Side chain replacements in a minibinder against a Bacillales N-acetyltransferase domain

A tyrosine set in a proline-rich loop is the landmark of our site, on an N-acetyltransferase domain-containing protein from Bacillales.

The target: MSLQIVEIHPDHKETFLNLYNLYLYELSAYTGEDIQPDGTFDVSSTHLYMERNELHPYFITYDDKLAGFILICSPPYVPSGIDYSIQELFVLKKYRGKNLASEAVSTVLNRFPGSYSVEQLKNNIAAVRFWKKYYKEQKIDFLEREDSIELEGLPGTYAMLSQTFVFSKK

The starting binder, 63 residues long: ESEILKLFKEKNPRLVERASEVLEELKELNPSKEEIEEVKEYIKEHYGGRADKYLNALEAVFG

Here is the predicted structure of the unmutated complex.
């Protein structure tokens, strides 16, 4: 097994946007977001990850093949007193069941130790179960909140869970 | 409500980095201190637990 976290550079922008479109497709099961007439989801704001030092985009690779991405934010894109957020985490369906998401998160936490904030839509049961299992297995103590939020361009409100924790290098 | 707040609400940014981009665009319209404060209050009232990070992004833009 050979998982790597590879920094996304501007010349990889198209590849990243294509993967992000697949991610939004999966999220649409929980948000209800409609696909656009051209068969894609609106990825227009994600170019900022190539332009801002405080947005830290990584590909996840497995045996040198693209397996997903993990996107980390730092101030000012995080709550006060928080060092990092894992903003987005996506592993292609082909690569699920191999603990790649868990390994990617652990790689990030060891590389960027500090306080973290992580969020999930409550109705995204797979994401909620992943994070709770991860915290339990890694023996990470966390504080959890639930909020009602609105999503850009979508009607109604959504329940969101967030966890804050501190990770010290082991 | 001001035109600045109306424009911010029309975008209703889903991601905090998108909010930063929207606020940078609004900054080019030279909003008054009162108009900026109006956007801050909207964020406090409507963004729930997310408000803190959006307010941090706003402060970084308007300084």
């Amino acid at each position: 097994m050979s998982l790597q976290i590879v920094e996304i550079h501007p010349d990889h922008k198209e590849t990243f946007l294509n993967l992000y479109n697949l991610y939004l497709y999966e999220l649409s099961a929980y948000t209800g977001e409609d696909i656009q007439p051209d068969g894609t989801f609106d990825v227009s704001s994600t170019h900022l990850y190539m332009e801002r030092n405080e947005l830290h985009p990584y590909f996840i690779t497995y045996d040198d093949k693209l397996a997903g991405f993990i996107l980390i934010c730092s101030p000012p894109y995080v709550p006060s007193g928080i060092d990092y957020s894992i903003q987005e985490l996506f592993v292609l369906k082909k690569y699920r069941g191999k603990n790649l998401a868990s390994e990617a998160v652990s790689t990030v936490l060891n590389r960027f130790p500090g306080s973290y904030s992580v969020e999930q839509l409550k109705n995204n049961i797979a994401a909620v179960r992943f994070w709770k299992k991860y915290y339990k297995e890694q023996k990470i103590d966390f504080l959890e909140r639930e909020d009602s939020i609105e999503l850009e361009g979508l009607p109604g409100t959504y329940a969101m869970l967030s966890q804050t924790f501190v990770f010290s290098k082991k | 409500e001001s035109e600045i707040l109306k424009l911010f609400k029309e975008k209703n940014p889903r991601l905090v980095e998108r909010a930063s981009e929207v606020l940078e665009e609004l900054k080019e319209l030279n909003p008054s201190k009162e108009e900026i404060e109006e956007v801050k209050e909207y964020i406090k009232e409507h963004y729930g637990g997310r408000a803190d990070k959006y307010l941090n992004a706003l402060e970084a833009v308007f300084g």

Every structure here comes from a model, and every effect on binding is computed rather than measured. Each round replaces binder residues in the parent, the best design so far.

Does the p.Glu17Val variant retain, exceed or fall short of the starting design's binding? Result: it is predicted to exceed it by far. With glutamate at this helix 2 position, the binder cannot be placed reliably. Valine nestles against the target's Leu48, Tyr49 and Leu55, a hydrophobic patch that probably suits it better than a charge. Val17 is carried forward.

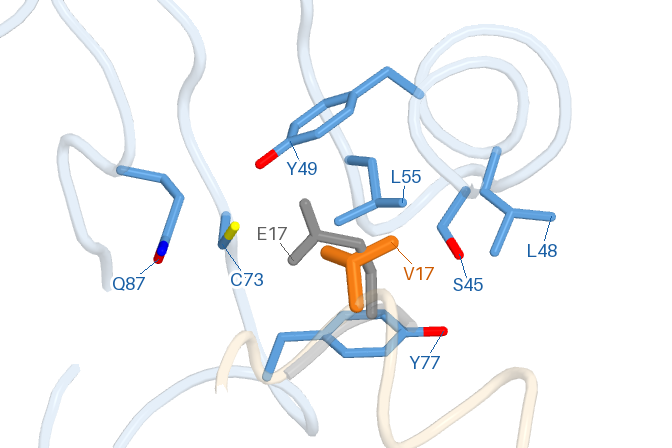
Replacement p.Glu17Val, old side chain gray and new orange, with target residues in blue, including Leu48, Tyr49 and Leu55. Each close-up shows one of several predicted models, with close polar atoms joined by dashes; the text follows the consensus of the predictions, so the two can differ.

May I ask whether p.Ser20Met reduces the binder's hold? Result: yes, the predicted hold is greatly reduced. Both helix 2 side chains touch target Tyr77, but only serine hydrogen bonds to target Arg52. Binder Arg50 also leaves target Met160. In this parent, apparently, nothing repays those losses.

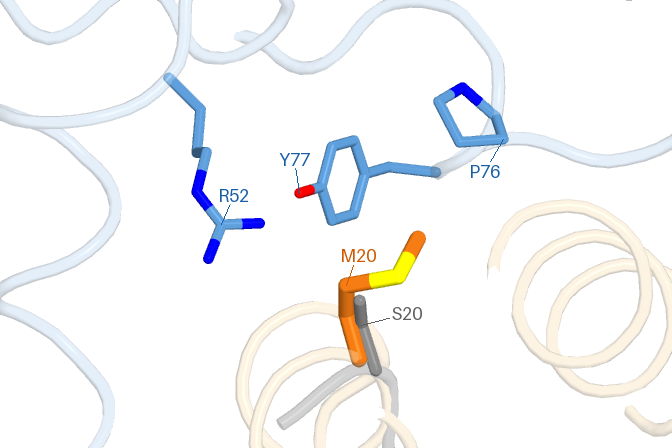
Replacement p.Ser20Met beside target Arg52, Pro76 and Tyr77.

If we swap in p.Asp52Leu, does the binder hold on any differently? Result: yes, its modelled hold is far weaker. Aspartate, in helix 4, hydrogen bonds to the backbone and side chain of target Ser80. Leucine cannot, which may explain why no dependable binding position emerges.

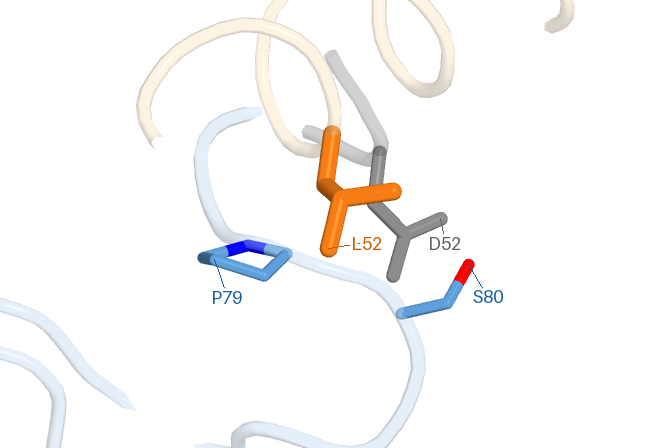
Replacement p.Asp52Leu beside target Pro79 and Ser80.

Do p.Val17Trp and p.Ala60Met strengthen the hold? Result: no, predicted binding gets much weaker. Val17 fits the target's Leu48 patch, and Ala60, in helix 4, rests on target Pro76. The variant's placement is uncertain; either larger side chain might crowd the interface.

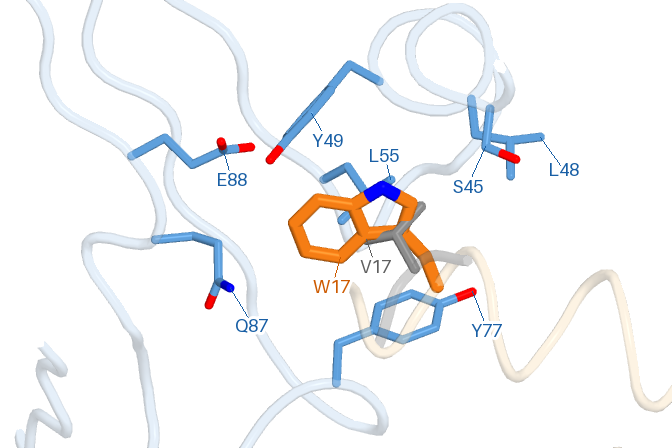
Replacement p.Val17Trp among target Leu48, Tyr49 and Leu55.

Is p.Ser20Thr deleterious to binding? Result: yes, it is predicted to be deleterious. Threonine keeps target Tyr77 and reaches target Leu48, but the hydrogen bond to target Arg52 goes, as does binder Glu21's contact with Leu48. The added methyl group may turn the hydroxyl away.

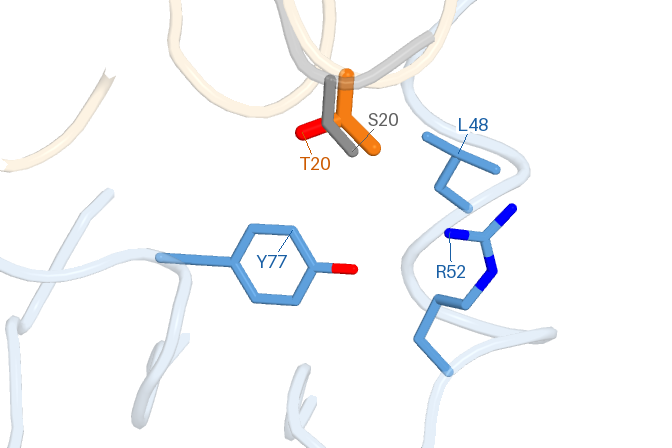
Replacement p.Ser20Thr near target Leu48, Arg52 and Tyr77.

Does p.Glu24Phe with p.Asp52Asn match, exceed or fall short of the parent? Result: computed binding falls far short. In the parent, Glu24 of helix 2 forms a salt bridge with target Arg52, and Asp52 bonds to target Ser80. The variant lacks both charges and has no clear placement; either loss could be responsible.

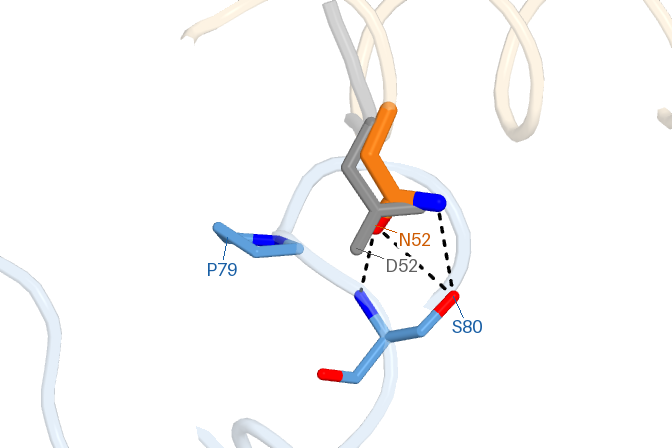
Replacement p.Asp52Asn near target Pro79 and Ser80.

Does p.Asp52Lys loosen the binder's hold? Result: yes, the expected hold drops sharply. The model no longer settles on an arrangement. Lysine is long, positive and unable to accept hydrogen bonds from target Ser80, so a short acid seems the better partner.

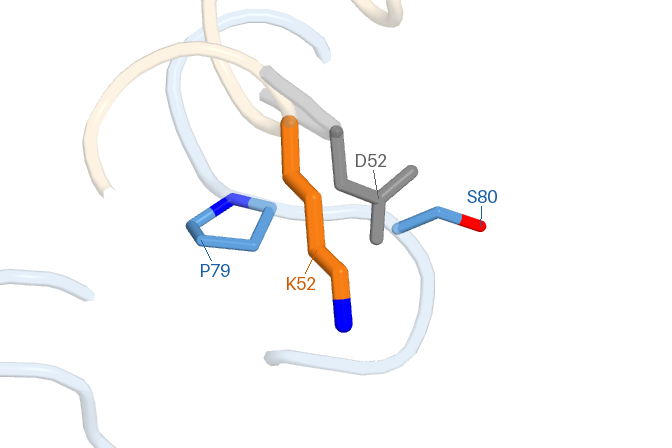
Replacement p.Asp52Lys with target Pro79 and Ser80.

If we bring in p.Glu21Leu and p.Arg50Glu, does the hold change? Result: yes, much of the predicted hold is lost. Glu21, in helix 2, hydrogen bonds to target Ser45. Arg50, in helix 4, pairs with target Glu119 and lies along target Asp147, Ile149 and Met160. The variant cannot be positioned with confidence, perhaps because leucine forfeits a hydrogen bond, or because glutamate meets acidic neighbours.

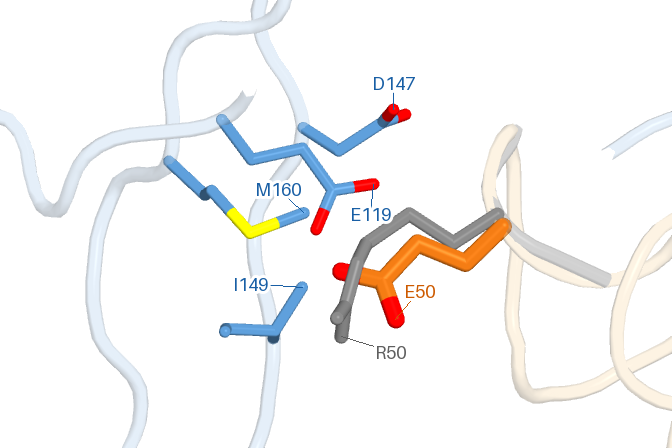
Replacement p.Arg50Glu among target Glu119, Asp147, Ile149 and Met160.

Do p.Asn12Gln and p.Glu24Met strengthen binding? Result: no, modelled binding is much weaker. Loop residue Asn12 only grazes target Glu150, Leu151 and Glu152, whereas Gln12 bonds to Glu152, backbone to backbone. Met24 touches target Leu48 and Arg52, but Arg52 loses its salt bridge and its hydrogen bond to binder Ser20. Those losses plausibly outweigh the gains.

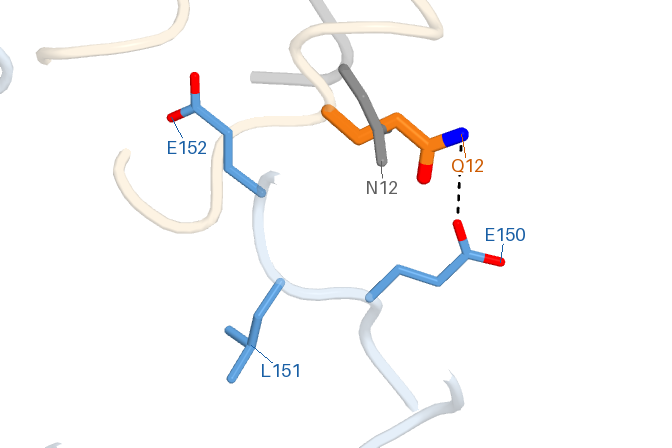
Replacement p.Asn12Gln beside target Glu150, Leu151 and Glu152.

Is p.Ser20Glu with p.Asn56Gln deleterious? Result: yes, severely so in the prediction. Ser20 bonds to target Arg52, while Asn56, in helix 4, touches target Pro76 and hydrogen bonds to the target's Val78 backbone and Ser80. Longer side chains may overshoot these partners, but the variant's placement is too uncertain to tell.

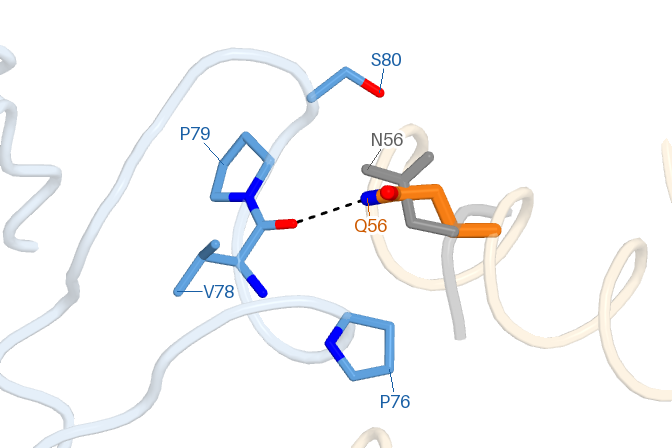
Replacement p.Asn56Gln beside target Pro76, Val78 and Ser80.

Does p.Asn12Asp with p.Glu24Lys retain, exceed or fall short of the parent's binding? Result: it is predicted to fall far short. No reliable complex emerges. Repulsion is plausible at either position: aspartate would approach target Glu150 and Glu152, and lysine would face target Arg52, formerly a salt bridge partner.

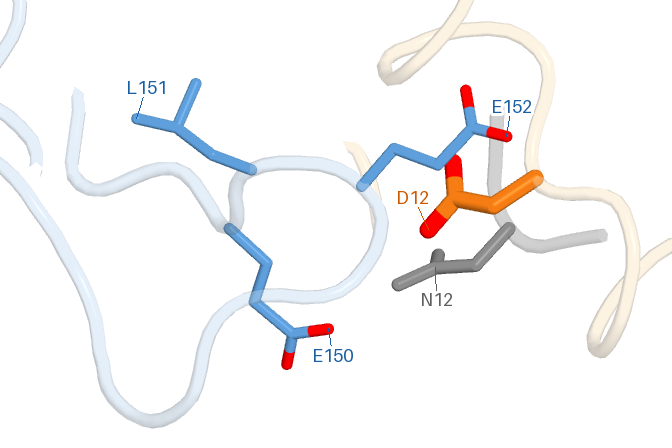
Replacement p.Asn12Asp, laid onto the parent's pose, near target Glu150, Leu151 and Glu152.

Would you expect p.Ser20Trp and p.Asn56Leu to reduce the hold? Result: the computed hold is greatly reduced. The parent's small polar side chains bond to target Arg52, Val78 and Ser80. Their hydrophobic substitutes probably cannot reproduce those bonds, and the binder's position becomes unclear.

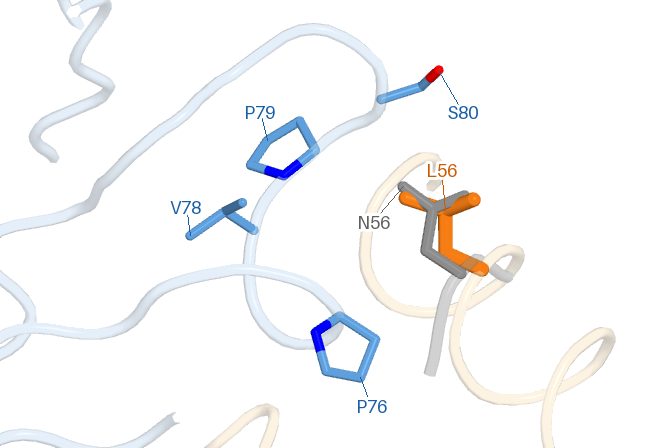
Replacement p.Asn56Leu near target Pro76, Val78 and Ser80.

If we swap in p.Ser20Met and p.Ala57Val, does the binder hold on differently? Result: yes, it is predicted to hold on far better. Met20 again gives up target Arg52 and keeps target Tyr77. In helix 4, position 57 trades a backbone hydrogen bond with target Pro76 for contact with Tyr77, which binder Val17 now touches too. Binder Glu21 leaves target Leu48 and bonds to target His47, while binder Arg50 leaves target Met160.

Since Met20 alone fares badly, Val57 makes the difference in this background, perhaps by completing a hydrophobic cluster around the tyrosine. Both replacements are carried forward.

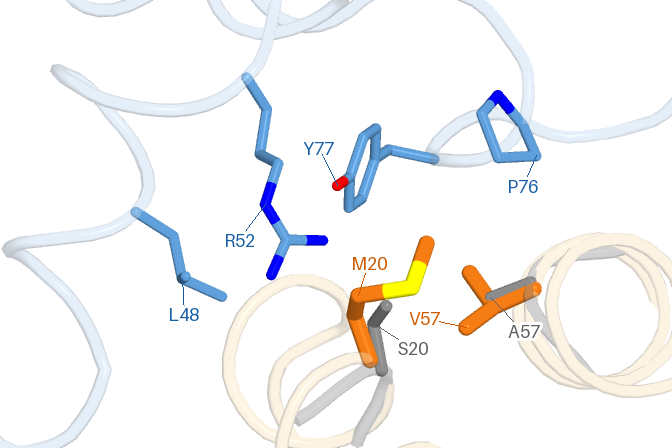
Replacements p.Ser20Met and p.Ala57Val with target Leu48, Arg52, Pro76 and Tyr77.

Do p.Leu15Asn and p.Glu21Asp strengthen the hold? Result: yes, they strengthen predicted binding. Loop residue Leu15 merely brushes target Gln87, whereas Asn15 hydrogen bonds to target Glu88. Asp21 keeps the bond to target Ser45 and exchanges target His47 for Leu48. Binder Arg18 gains a bond to Ser45, while binder Val17 loses touch with target Ser45 and Tyr77. Better polar pairing may explain the gain, though we cannot divide the credit. Both join the parent.

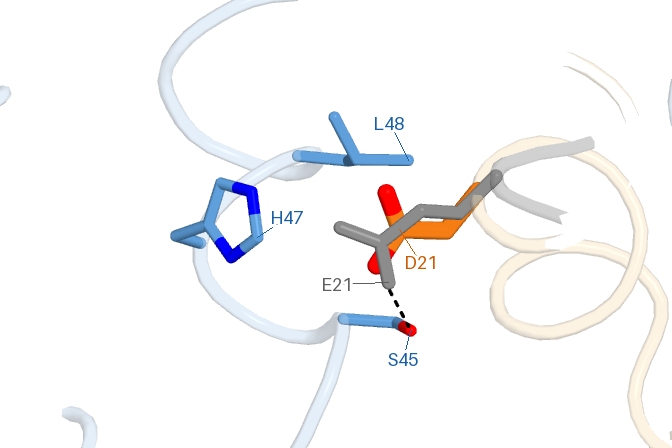
Replacement p.Glu21Asp beside target Ser45, His47 and Leu48.

Is p.Lys53Glu deleterious to binding? Result: yes, strongly so in the model. Both helix 4 side chains lie against target Val78 and Pro79, but the salt bridge with target Glu119 becomes a probably repulsive meeting of acids. Binder Asn12 and Arg14 also lose their bonds to target Glu150, and binder Asn15 its bond to target Glu88.

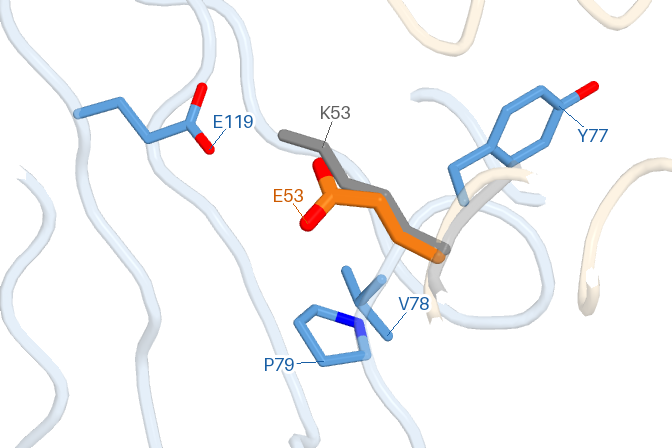
Replacement p.Lys53Glu near target Val78, Pro79 and Glu119.

Does p.Val57Leu retain, exceed or fall short of the parent's binding? Result: predicted binding falls short. Leucine keeps valine's contact with target Tyr77 and adds target Pro76, so the contacts do not explain the decline.

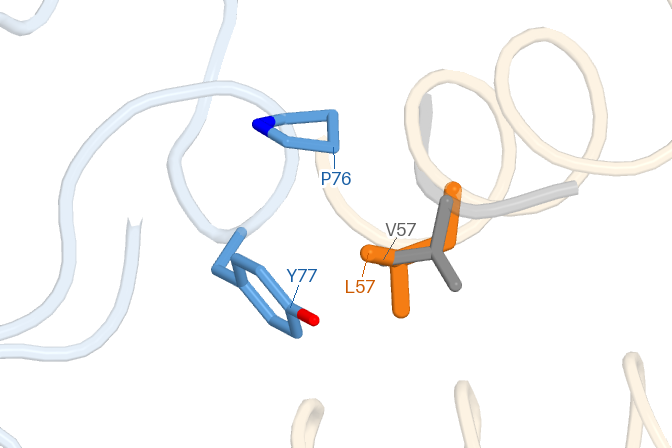
Replacement p.Val57Leu beside target Pro76 and Tyr77.

May I ask whether p.Arg18Glu and p.Ala19Leu reduce the hold? Result: yes, the modelled hold is much reduced. In helix 2, Arg18 hydrogen bonds to target Ser45 and forms a salt bridge with target Glu152; glutamate only touches Ser45. Neither side chain at position 19 steadily meets the target. Binder Asn12 and Arg14 abandon target Glu150, the former for target Glu152, the latter for target Glu33 and Asp42. The charge reversal is a likely cause, though it is not isolated.

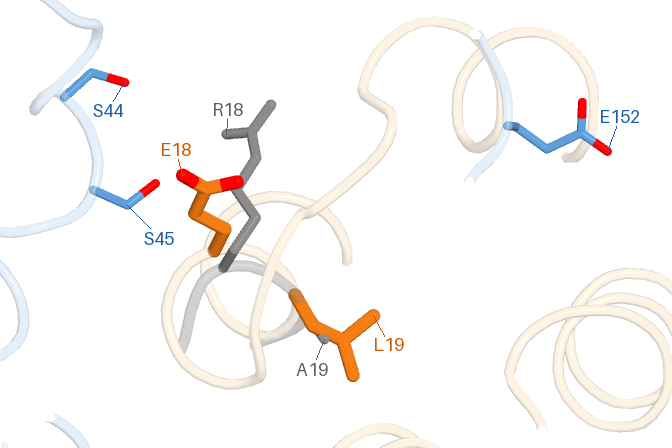
Replacements p.Arg18Glu and p.Ala19Leu with target Ser44, Ser45 and Glu152.

If we swap in p.Arg18Glu and p.Lys53Ala, does the hold differ? Result: yes, the binder is predicted to lose some hold. Glu18 again lacks arginine's bonds, and binder Asn12 and Arg14 again shift away from target Glu150. Ala53 still touches target Val78 and Pro79 but cannot pair with target Glu119. New contacts, including binder Asp52 against target Pro79, apparently do not make up for the missing salt bridges.

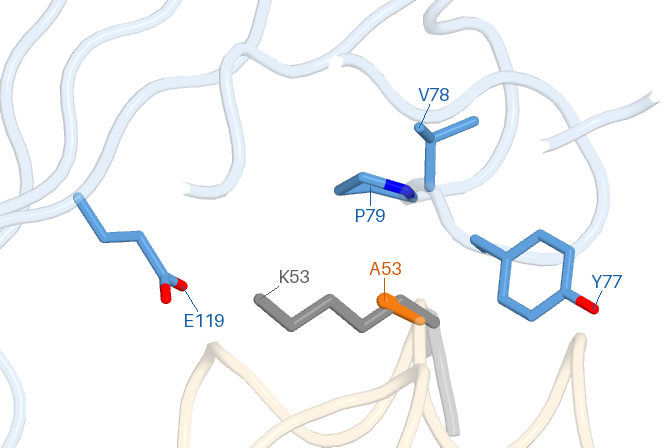
Replacement p.Lys53Ala near target Val78, Pro79 and Glu119.

The best design overall carries p.Leu15Asn, p.Glu17Val, p.Ser20Met, p.Glu21Asp and p.Ala57Val. Its interface is confidently modelled, and its predicted binding is far better than the starting design's.

Its sequence: ESEILKLFKEKNPRNVVRAMDVLEELKELNPSKEEIEEVKEYIKEHYGGRADKYLNVLEAVFG

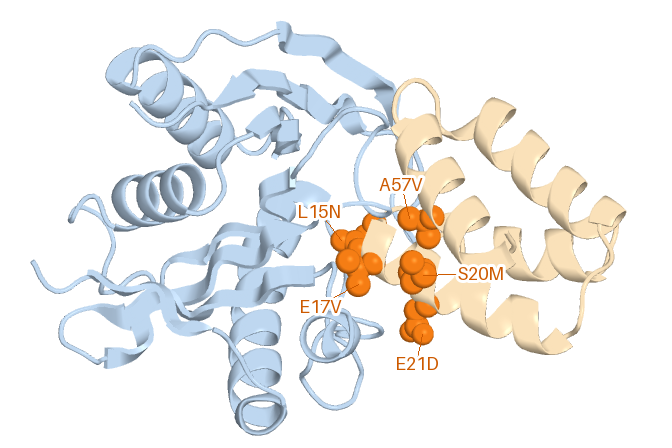
The whole final complex, target pale blue and binder pale orange, with side chains that differ from the start as orange spheres.

So what does this target want? The predictions favor a hydrophobic centre of modest side chains: binder Val17 against target Leu48, Tyr49 and Leu55, binder Met20 together with Val57 around target Tyr77, and binder Ala60 on target Pro76.

Around that centre, they favor short polar side chains: Asn15 for target Glu88, Asp21 for target Ser45, and Asp52 and Asn56 for target Ser80. They also favor complementary charges, with binder Arg14 and Arg18 facing target Glu150 and Glu152, binder Arg50 and Lys53 facing target Glu119, and binder Glu24 facing target Arg52. Several of these preferences rest only on paired replacements or modelled contacts.

The clearest things to avoid in the binder, as predicted from single replacements, are glutamate at 17 or 53, leucine or lysine at 52, leucine at 57, and threonine or methionine at 20 while 57 remains alanine.